Substitutions in a minibinder against an SMI1-KNR4 cell-wall protein

The target is an SMI1-KNR4 cell-wall protein from Pseudonocardiaceae: MAPRSPAVDVLADIVGWSGSPKWLPDWRITERLLGLSLPDDYKALLSTVPAGKYAGTVRLNAPTRTGYEGDLLALHREVMLSLKDGRKPPYAAFPQLPGLIPWATFDHPMGGELFWLADDGDPNKWPVVARSADGNWEECDVSAVAFLIALVRGKLPSKLLTPKPGAPAYRTSQDLPGAPNNTGR

The starting design is a 64-residue minibinder: SVSFDEEDIAALSPEAREYFTGLYERISPTLPDAEVIEVLNFWAGFLPDPEHREEMYSLIRKAR

Co-folded model of the target and the binder:
């Protein structure tokens, strides 16, 4: 069980989530492959509120055992390909350290990815980095859950992404076709 | 413990060598030998260049 996070309780309340996930990530296997711990708030979030889309724009990725589009490591593979062929990025990609670990995508006003800038220190201090599809980058010195809270409250001071007008604060992905469920069982 | 010949590491292309070395040095002190091999093979598959992937796979097969 991932550690409790008061910020996750705040986010769950804001978005009105009171259920439980149909499927829980295997954090031990995921962190073994990474060779480091992921942020406690991200793990607590996905252990409480299923992966989903926040503010009509940010879709969280979670570790899965399938090629599901919301899979954490599938996103990582796509990012590594995109960084090879683009303009030299200001950041390296994990498994280099410090390096980018992607954890979400966004699509409003245009597409992009959200990362942690990981290092070998405390994962709970890793900043969020955003990249838009047009090649712009933005660093935000907050945790992933704090980022999401600011986003759904309309208080994120980002030049790259904004809440989609008229969208709900949160929409679960767990009932979508191809989404993970108890298939590993 | 898992080790590799310095000559074999040096034969990697510079990008593959940096990628391998950074990962190996981080994981080898903390994981059992079988898991080190598993993790190296997993991340080798993420290298975008197919020649670099094959170089890393070939190195991993030479582990001692």
């Amino acid at each position: 069980m991932a550690p409790r996070s008061p910020a996750v309780d705040v986010l769950a309340d804001i978005v009105g989530w009171s259920g439980s996930p149909k499927w829980l990530p295997d954090w031990r296997i995921t962190e073994r492959l990474l060779g480091l711990s992921l942020p406690d708030d991200y793990k607590a979030l996905l252990s409480t509120v299923p992966a989903g889309k926040y503010a009509g724009t940010v879709r969280l990725n979670a570790p899965t055992r399938t090629g599901y589009e919301g899979d954490l490591l599938a996103l990582h593979r796509e990012v590594m390909l995109s960084l090879k062929d683009g303009r030299k990025p200001p950041y390296a990609a994990f498994p280099q350290l410090p390096g980018l670990i992607p954890w979400a995508t966004f699509d409003h006003p245009m597409g992009g990815e959200l990362f942690w800038l990981a290092d070998d220190g405390d994962p709970n201090k890793w900043p969020v980095v955003a990249r838009s599809a047009d090649g712009n980058w933005e660093e935000c010195d907050v945790s992933a859950v704090a980022f999401l809270i600011a986003l759904v409250r309309g208080k994120l001071p980002s030049k790259l992404l904004t809440p989609k007008p008229g969208a709900p604060a949160y929409r679960t992905s767990q009932d979508l076709p191809g989404a993970p469920n108890n298939t590993g069982r | 413990s898992v080790s590799f010949d310095e000559e074999d590491i040096a034969a990697l292309s510079p990008e593959a060598r940096e990628y391998f070395t950074g990962l190996y040095e981080r994981i080898s002190p903390t994981l059992p030998d079988a898991e080190v091999i598993e993790v190296l093979n997993f991340w080798a598959g993420f290298l975008p260049d197919p020649e670099h992937r094959e170089e890393m796979y070939s190195l991993i097969r030479k582990a001692r």

The target site combines nonpolar residues (Leu33, Leu34, Leu73, Met80 and the loop residues Phe94, Pro95 and Leu97) with His76 and the basic Arg32, Arg77 and Lys84. The binder's third helix presents Val39, Phe42, Trp43 and Phe46 to this surface, while its Glu35 and Glu38 pair with target Arg32. Tyr19 and Arg26 reach in from the binder's second helix, and Pro48 from a loop.

All structures and outcomes here are computed, and none has been checked by experiment. Each round modifies the incumbent, the best design so far, and is judged against it.

Round 1 tries Arg26→Gln + Phe42→Tyr, which ranks far worse. In the incumbent, Arg26 hydrogen-bonds to the backbone of target Leu34 and Pro95 and lies against Phe94 and Leu97, while binder Phe42 rests on target Leu33 and Leu73. The variant cannot be placed reliably. Glutamine's shorter reach or a hydroxyl among leucines could each be responsible.

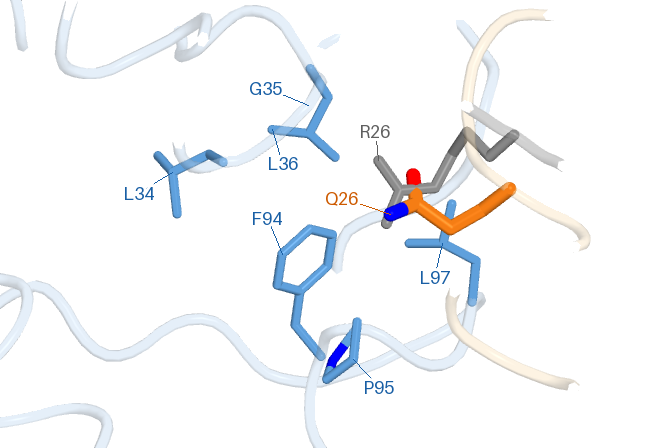
Arg26→Gln near target Leu34, Phe94, Pro95 and Leu97, with the old side chain gray, the new one orange and target residues blue. Dashes in these pictures mark polar contacts in a single prediction; some don't hold up in repeat predictions, and the text doesn't count them.

Round 2 makes Pro48→Ser, and the variant is predicted to bind much worse. The loop proline sits against target Met80 and Lys84; with serine, no dependable binding mode emerges. Proline supplies both a nonpolar ring and a constrained backbone, and either may matter here.

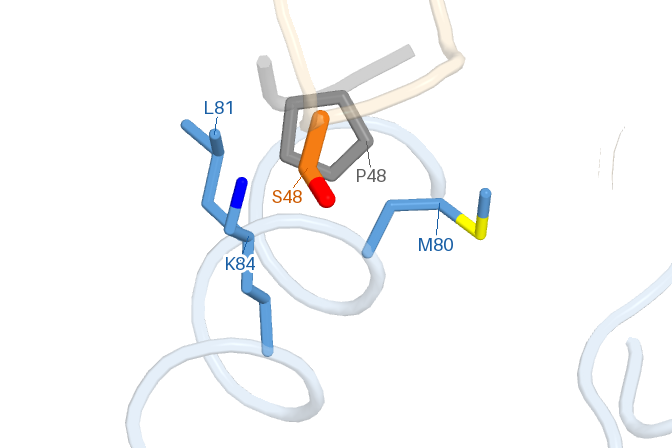
Pro48→Ser beside target Met80, Leu81 and Lys84.

In round 3, Arg26→Ile + Phe46→Tyr is computed to be strongly unfavorable. Isoleucine still meets the target loop around Phe94, but cannot make arginine's hydrogen bonds. Phe46 lies on target His76, Arg77 and Met80; tyrosine keeps Arg77 and bonds to the Leu73 backbone but leaves the others. Binder Trp43 also loses target Pro95. The new bond apparently fails to repay these losses.

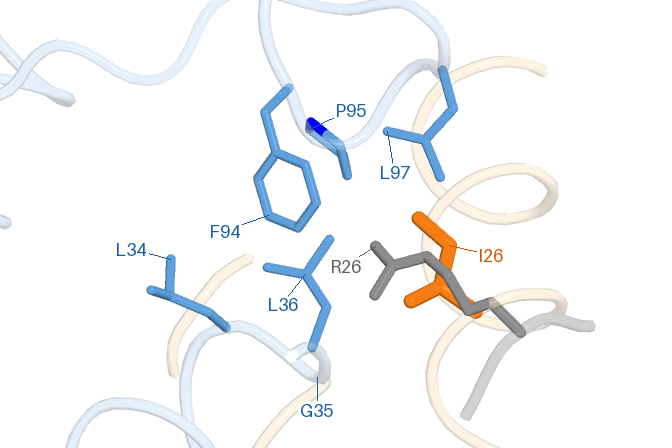
Arg26→Ile near target Leu34, Phe94, Pro95 and Leu97.

Round 4 combines Tyr19→Phe + Trp43→Arg + Phe46→His and ranks far worse. Tyr19 normally touches target Met80 and Pro95. Trp43 nestles among target Leu34, Leu73, His76, Phe94 and Pro95, bonding to the Leu33 backbone. The variant's placement is uncertain. A charge in that largely nonpolar pocket is a plausible cause, though the substitutions cannot be separated.

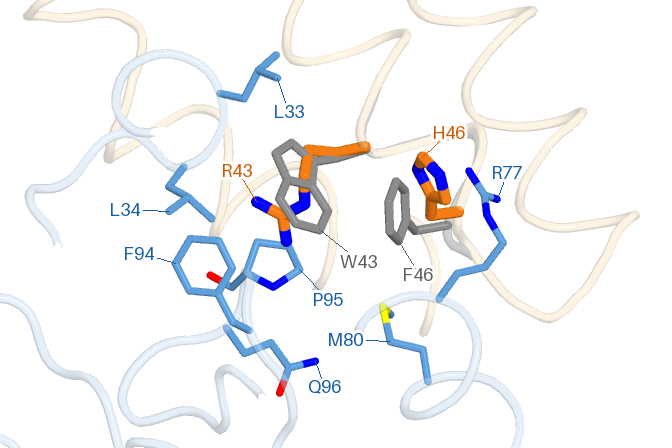
Trp43→Arg + Phe46→His, laid onto the earlier design's pose, near target Leu34, Arg77, Met80 and Phe94.

Gly45→Pro, in round 5, is expected to reduce affinity. The glycine, in the third helix, only grazes target Arg77. The variant gains backbone hydrogen bonds from Pro45 to that arginine and from Pro48 to target Lys84, while binder Trp43 loses target Pro95. The contacts leave the decline largely unexplained; proline may strain the helix.

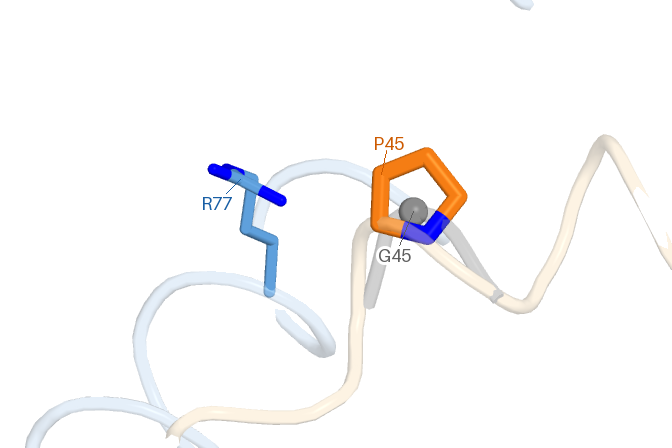
Gly45→Pro beside target Arg77.

Round 6 reverses a charge with Glu38→Lys, which is predicted to bind far worse. The salt bridge to target Arg32 disappears, and lysine finds no lasting partner. In this incumbent, the charge pair appears to be an important support for the third helix.

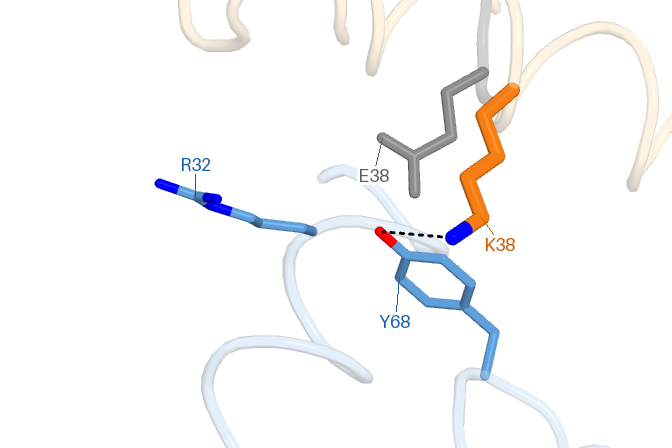
Glu38→Lys near target Arg32 and Tyr68.

Round 7 pairs Glu35→Ser + Phe46→Tyr, and the result ranks worse. Serine stays against target Arg32 but cannot form the salt bridge. Tyr46 again bonds to the backbone of target Leu73 and again gives up Met80. This recurring loss suggests that phenylalanine fits better, although tyrosine is not tested alone.

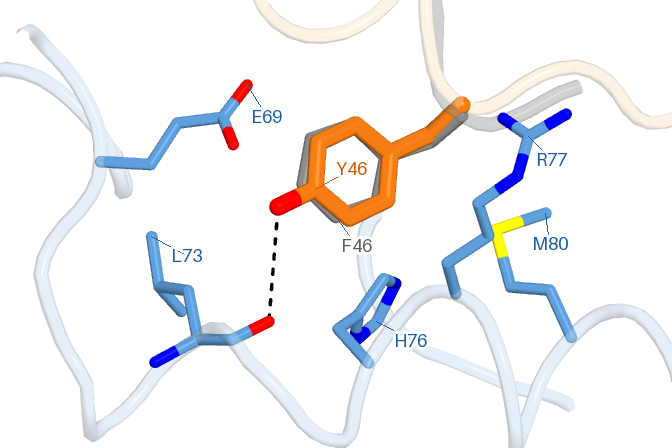
Phe46→Tyr among target Leu73, His76, Arg77 and Met80.

In round 8, Phe42→Trp is computed to be highly unfavorable. Phenylalanine fits against target Leu33 and Leu73, whereas the tryptophan variant yields no trustworthy complex. Both side chains are hydrophobic, so the likelier problem is the size or shape of the larger ring.

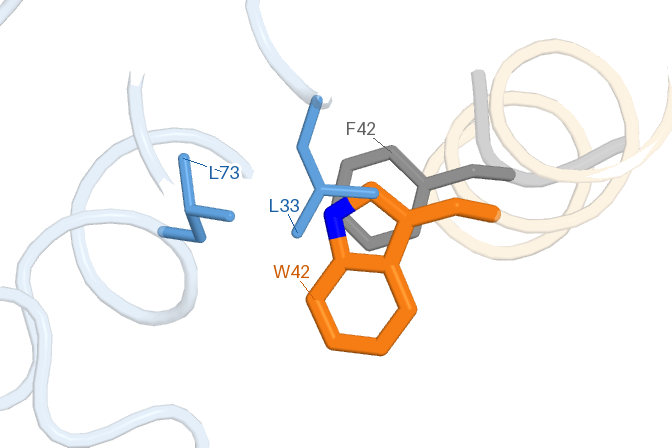
Phe42→Trp beside target Leu33 and Leu73.

Round 9 introduces Ile27→Pro + Gly45→Asn, which is expected to reduce affinity sharply. Ile27, in a binder loop, merely brushes target Gly35, as binder Gly45 does target Arg77. Such light contacts do not explain why the variant has no convincing placement. Both substitutions restrict the backbone, so they may alter the binder's own shape.

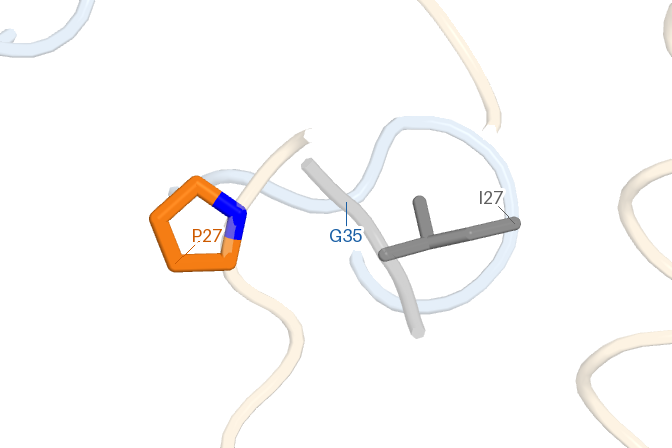
Ile27→Pro, laid onto the earlier design's pose, near target Gly35.

With Leu31→Val + Phe42→Met + Phe46→Leu, round 10 ranks far worse. Val31, in a loop, settles against target Arg32, and Met42 retains target Leu33 and Leu73. Leu46, however, reaches only target Arg77, leaving His76 and Met80, and binder Glu38 loses its salt bridge. Reduced coverage and the broken charge pair probably both contribute. The starting design remains the incumbent.

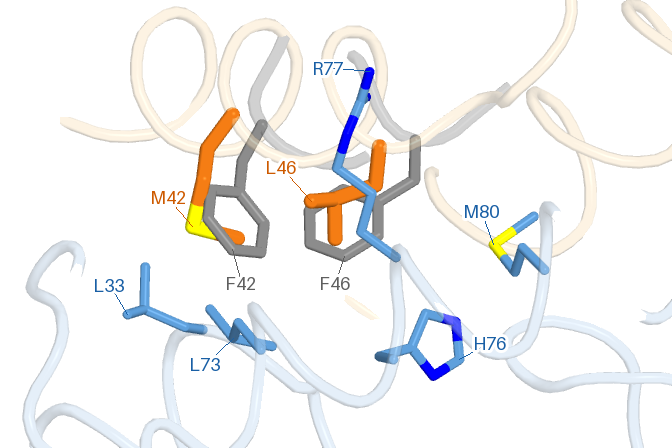
Phe42→Met + Phe46→Leu near target Leu33, Leu73, His76, Arg77 and Met80.

Round 11 makes Ile27→His, and the variant is predicted to bind better. Where isoleucine hardly meets target Gly35, histidine rests on it and hydrogen-bonds to the backbone of Arg32, Leu33 and Gly35. Nearby packing shifts too, with binder Trp43 trading target Pro95 for Leu33. Giving the target backbone a polar partner likely accounts for the gain. This variant becomes the incumbent.

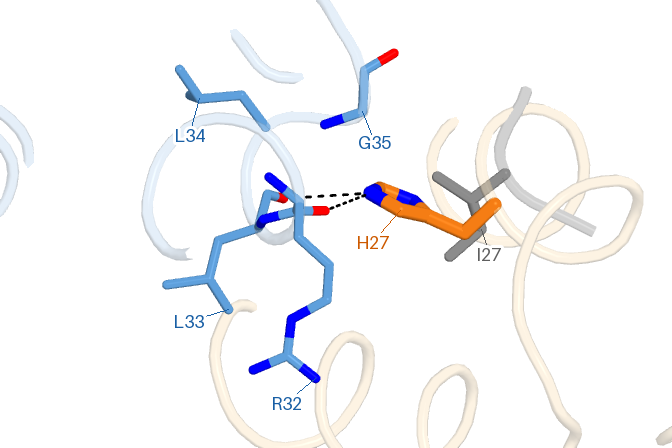
Ile27→His beside target Arg32, Leu33, Leu34 and Gly35.

Round 12 applies Gly22→Lys + His27→Ile + Val39→Arg, which is computed to be favorable. Restoring isoleucine removes histidine's hydrogen bonds. However, Lys22 in the second helix reaches target Gln96, where glycine has no regular contact, and Arg39 lies on target Gly35 in place of valine's contact with Leu33. Binder Trp43 adds a bond to the backbone of target Leu34 and regains Pro95. The longer side chains may usefully extend the interface, but neither can be credited alone. All three substitutions carry forward.

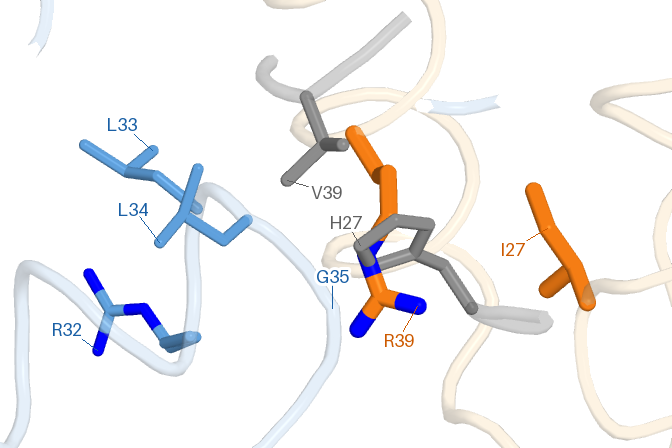
His27→Ile + Val39→Arg near target Arg32, Leu33, Leu34 and Gly35.

In round 13, Glu15→Asn + Glu35→Asp + Glu38→Lys ranks about the same. Binder positions 15 and 35 lose faint contacts with target Lys84 and Arg32, respectively. The binder's Glu38 salt bridge and Trp43 hydrogen bonds also vanish, while its Pro48 regains target Met80. These contacts do not explain the tie. The contrast with round 6 suggests that the cost of Lys38 depends on the surrounding sequence. The incumbent stays.

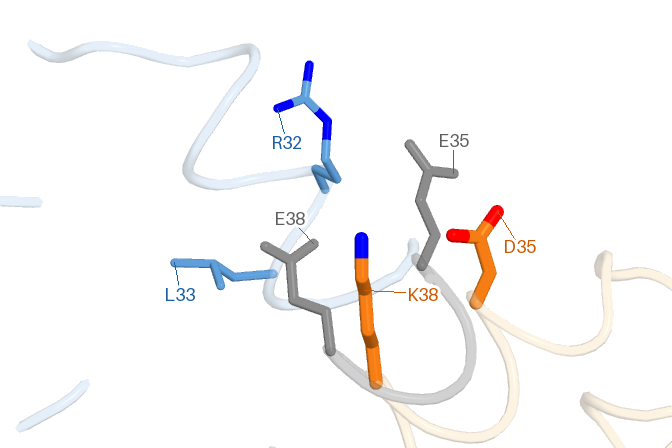
Glu35→Asp + Glu38→Lys beside target Arg32 and Leu33.

Round 14 tests Arg39→Tyr + Trp43→Ile, which is predicted to bind much worse. The incumbent's Arg39 covers target Gly35, and its Trp43 bonds to the backbone of target Leu33 and Leu34 while reaching His76, Phe94 and Pro95. The variant cannot be positioned with confidence. Isoleucine lacks tryptophan's broad ring and hydrogen-bond donor, a likely cost, though Tyr39 may contribute.

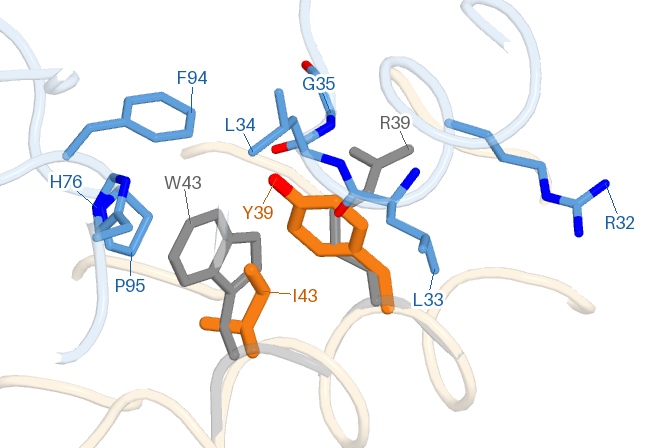
Arg39→Tyr + Trp43→Ile, laid onto the earlier design's pose, near target Leu33, Leu34, Gly35 and Phe94.

Glu35→Asp + Trp43→Val + Phe46→Leu, in round 15, is expected to reduce affinity greatly. No reliable complex is obtained. Binder Glu35 only skims target Arg32, and aspartate there is part of the tie in round 13. Suspicion therefore falls on the smaller side chains at 43 and 46, which probably cover less of the surface around target His76, Met80 and Phe94.

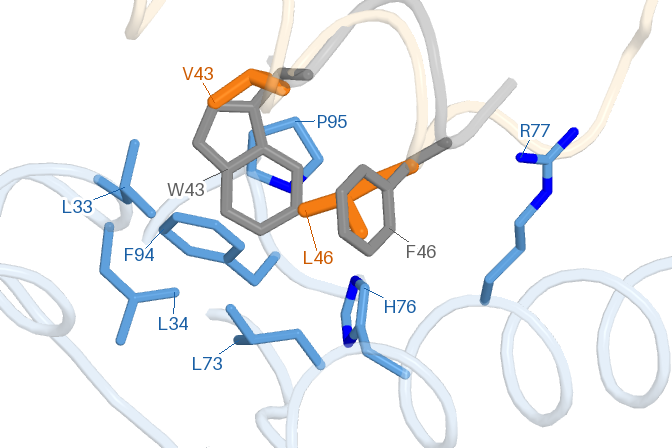
Trp43→Val + Phe46→Leu near target Leu34, His76, Arg77 and Phe94.

Round 16 makes Arg39→Asn, which ranks worse. Arginine lies against target Gly35, whereas asparagine only grazes the stretch from Arg32 to Gly35. Target Leu33 also loses its contact with binder Glu38 and its hydrogen bond from binder Trp43. Arginine's length or charge seems to help seat this part of the helix.

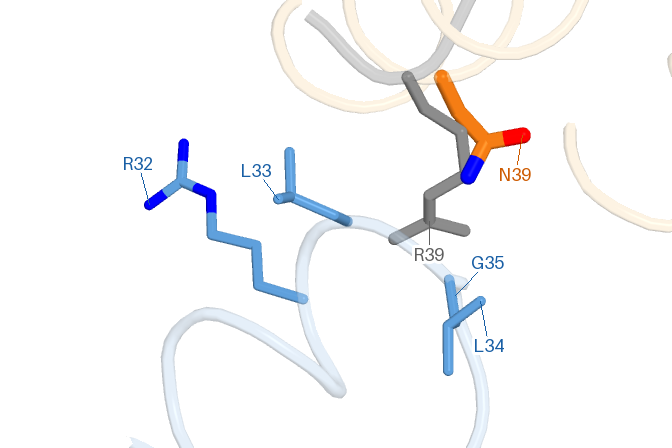
Arg39→Asn beside target Arg32, Leu33, Leu34 and Gly35.

In round 17, Tyr19→Phe + Glu35→Ile is expected to enhance affinity. Phe19 keeps target Pro95 while releasing Met80, and Ile35 sits against target Arg32, which the glutamate scarcely reaches in the incumbent. Binder Phe42 also picks up target Leu34. With no salt bridge left to lose at 35, nonpolar contact along the arginine side chain may serve better, though removing the hydroxyl at 19 could also help. Both substitutions are kept.

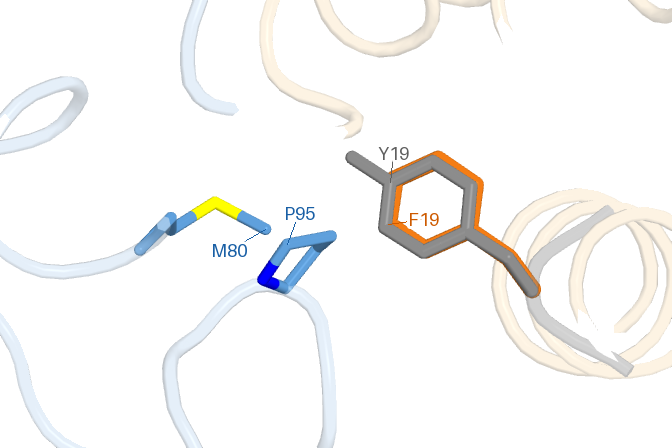
Tyr19→Phe near target Met80 and Pro95.

The best design overall is the one from round 17: SVSFDEEDIAALSPEAREFFTKLYERISPTLPDAIVIERLNFWAGFLPDPEHREEMYSLIRKAR

It carries Tyr19→Phe + Gly22→Lys + Glu35→Ile + Val39→Arg, ranks far better than the start and has a confidently predicted interface.

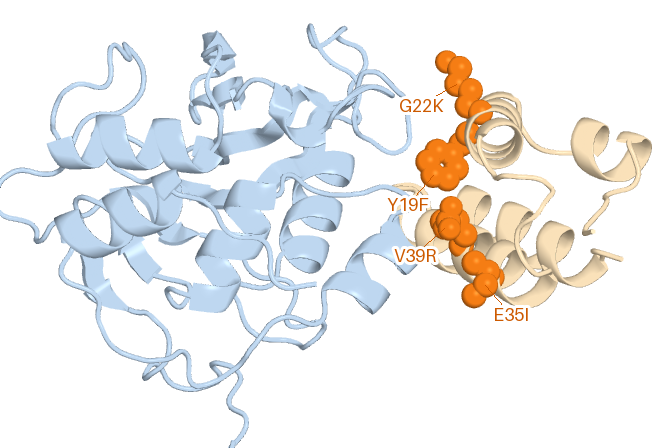
The whole final complex, with the target pale blue, the binder pale orange and side chains that differ from the start as orange spheres.

For this target, the predictions favor an aromatic core on the binder's third helix. Phe42 covers target Leu33, Leu34 and Leu73; Trp43 combines broad packing with hydrogen bonding to the target backbone; and Phe46 spans target His76, Arg77 and Met80. Around this core they favor proline at 48 and arginine at 26, which both lies against the target loop and bonds to the backbone of its Pro95.

At the edges, the preferred binder has a long arginine at 39 over target Gly35, and glutamate at 38 to pair with target Arg32, although the need for that pair varies with context. Binder Phe19, Lys22 and Ile35 meet target Pro95, Gln96 and Arg32, respectively, but are supported only in combination. Histidine at 27 is a favorable option in the starting design that the best design does without.

The predictions argue against tryptophan at 42, asparagine at 39, proline at 45 and serine at 48, each unfavorable alone. They also discourage replacing the binder's Arg26, Trp43 or Phe46, since every combination that does so ranks worse.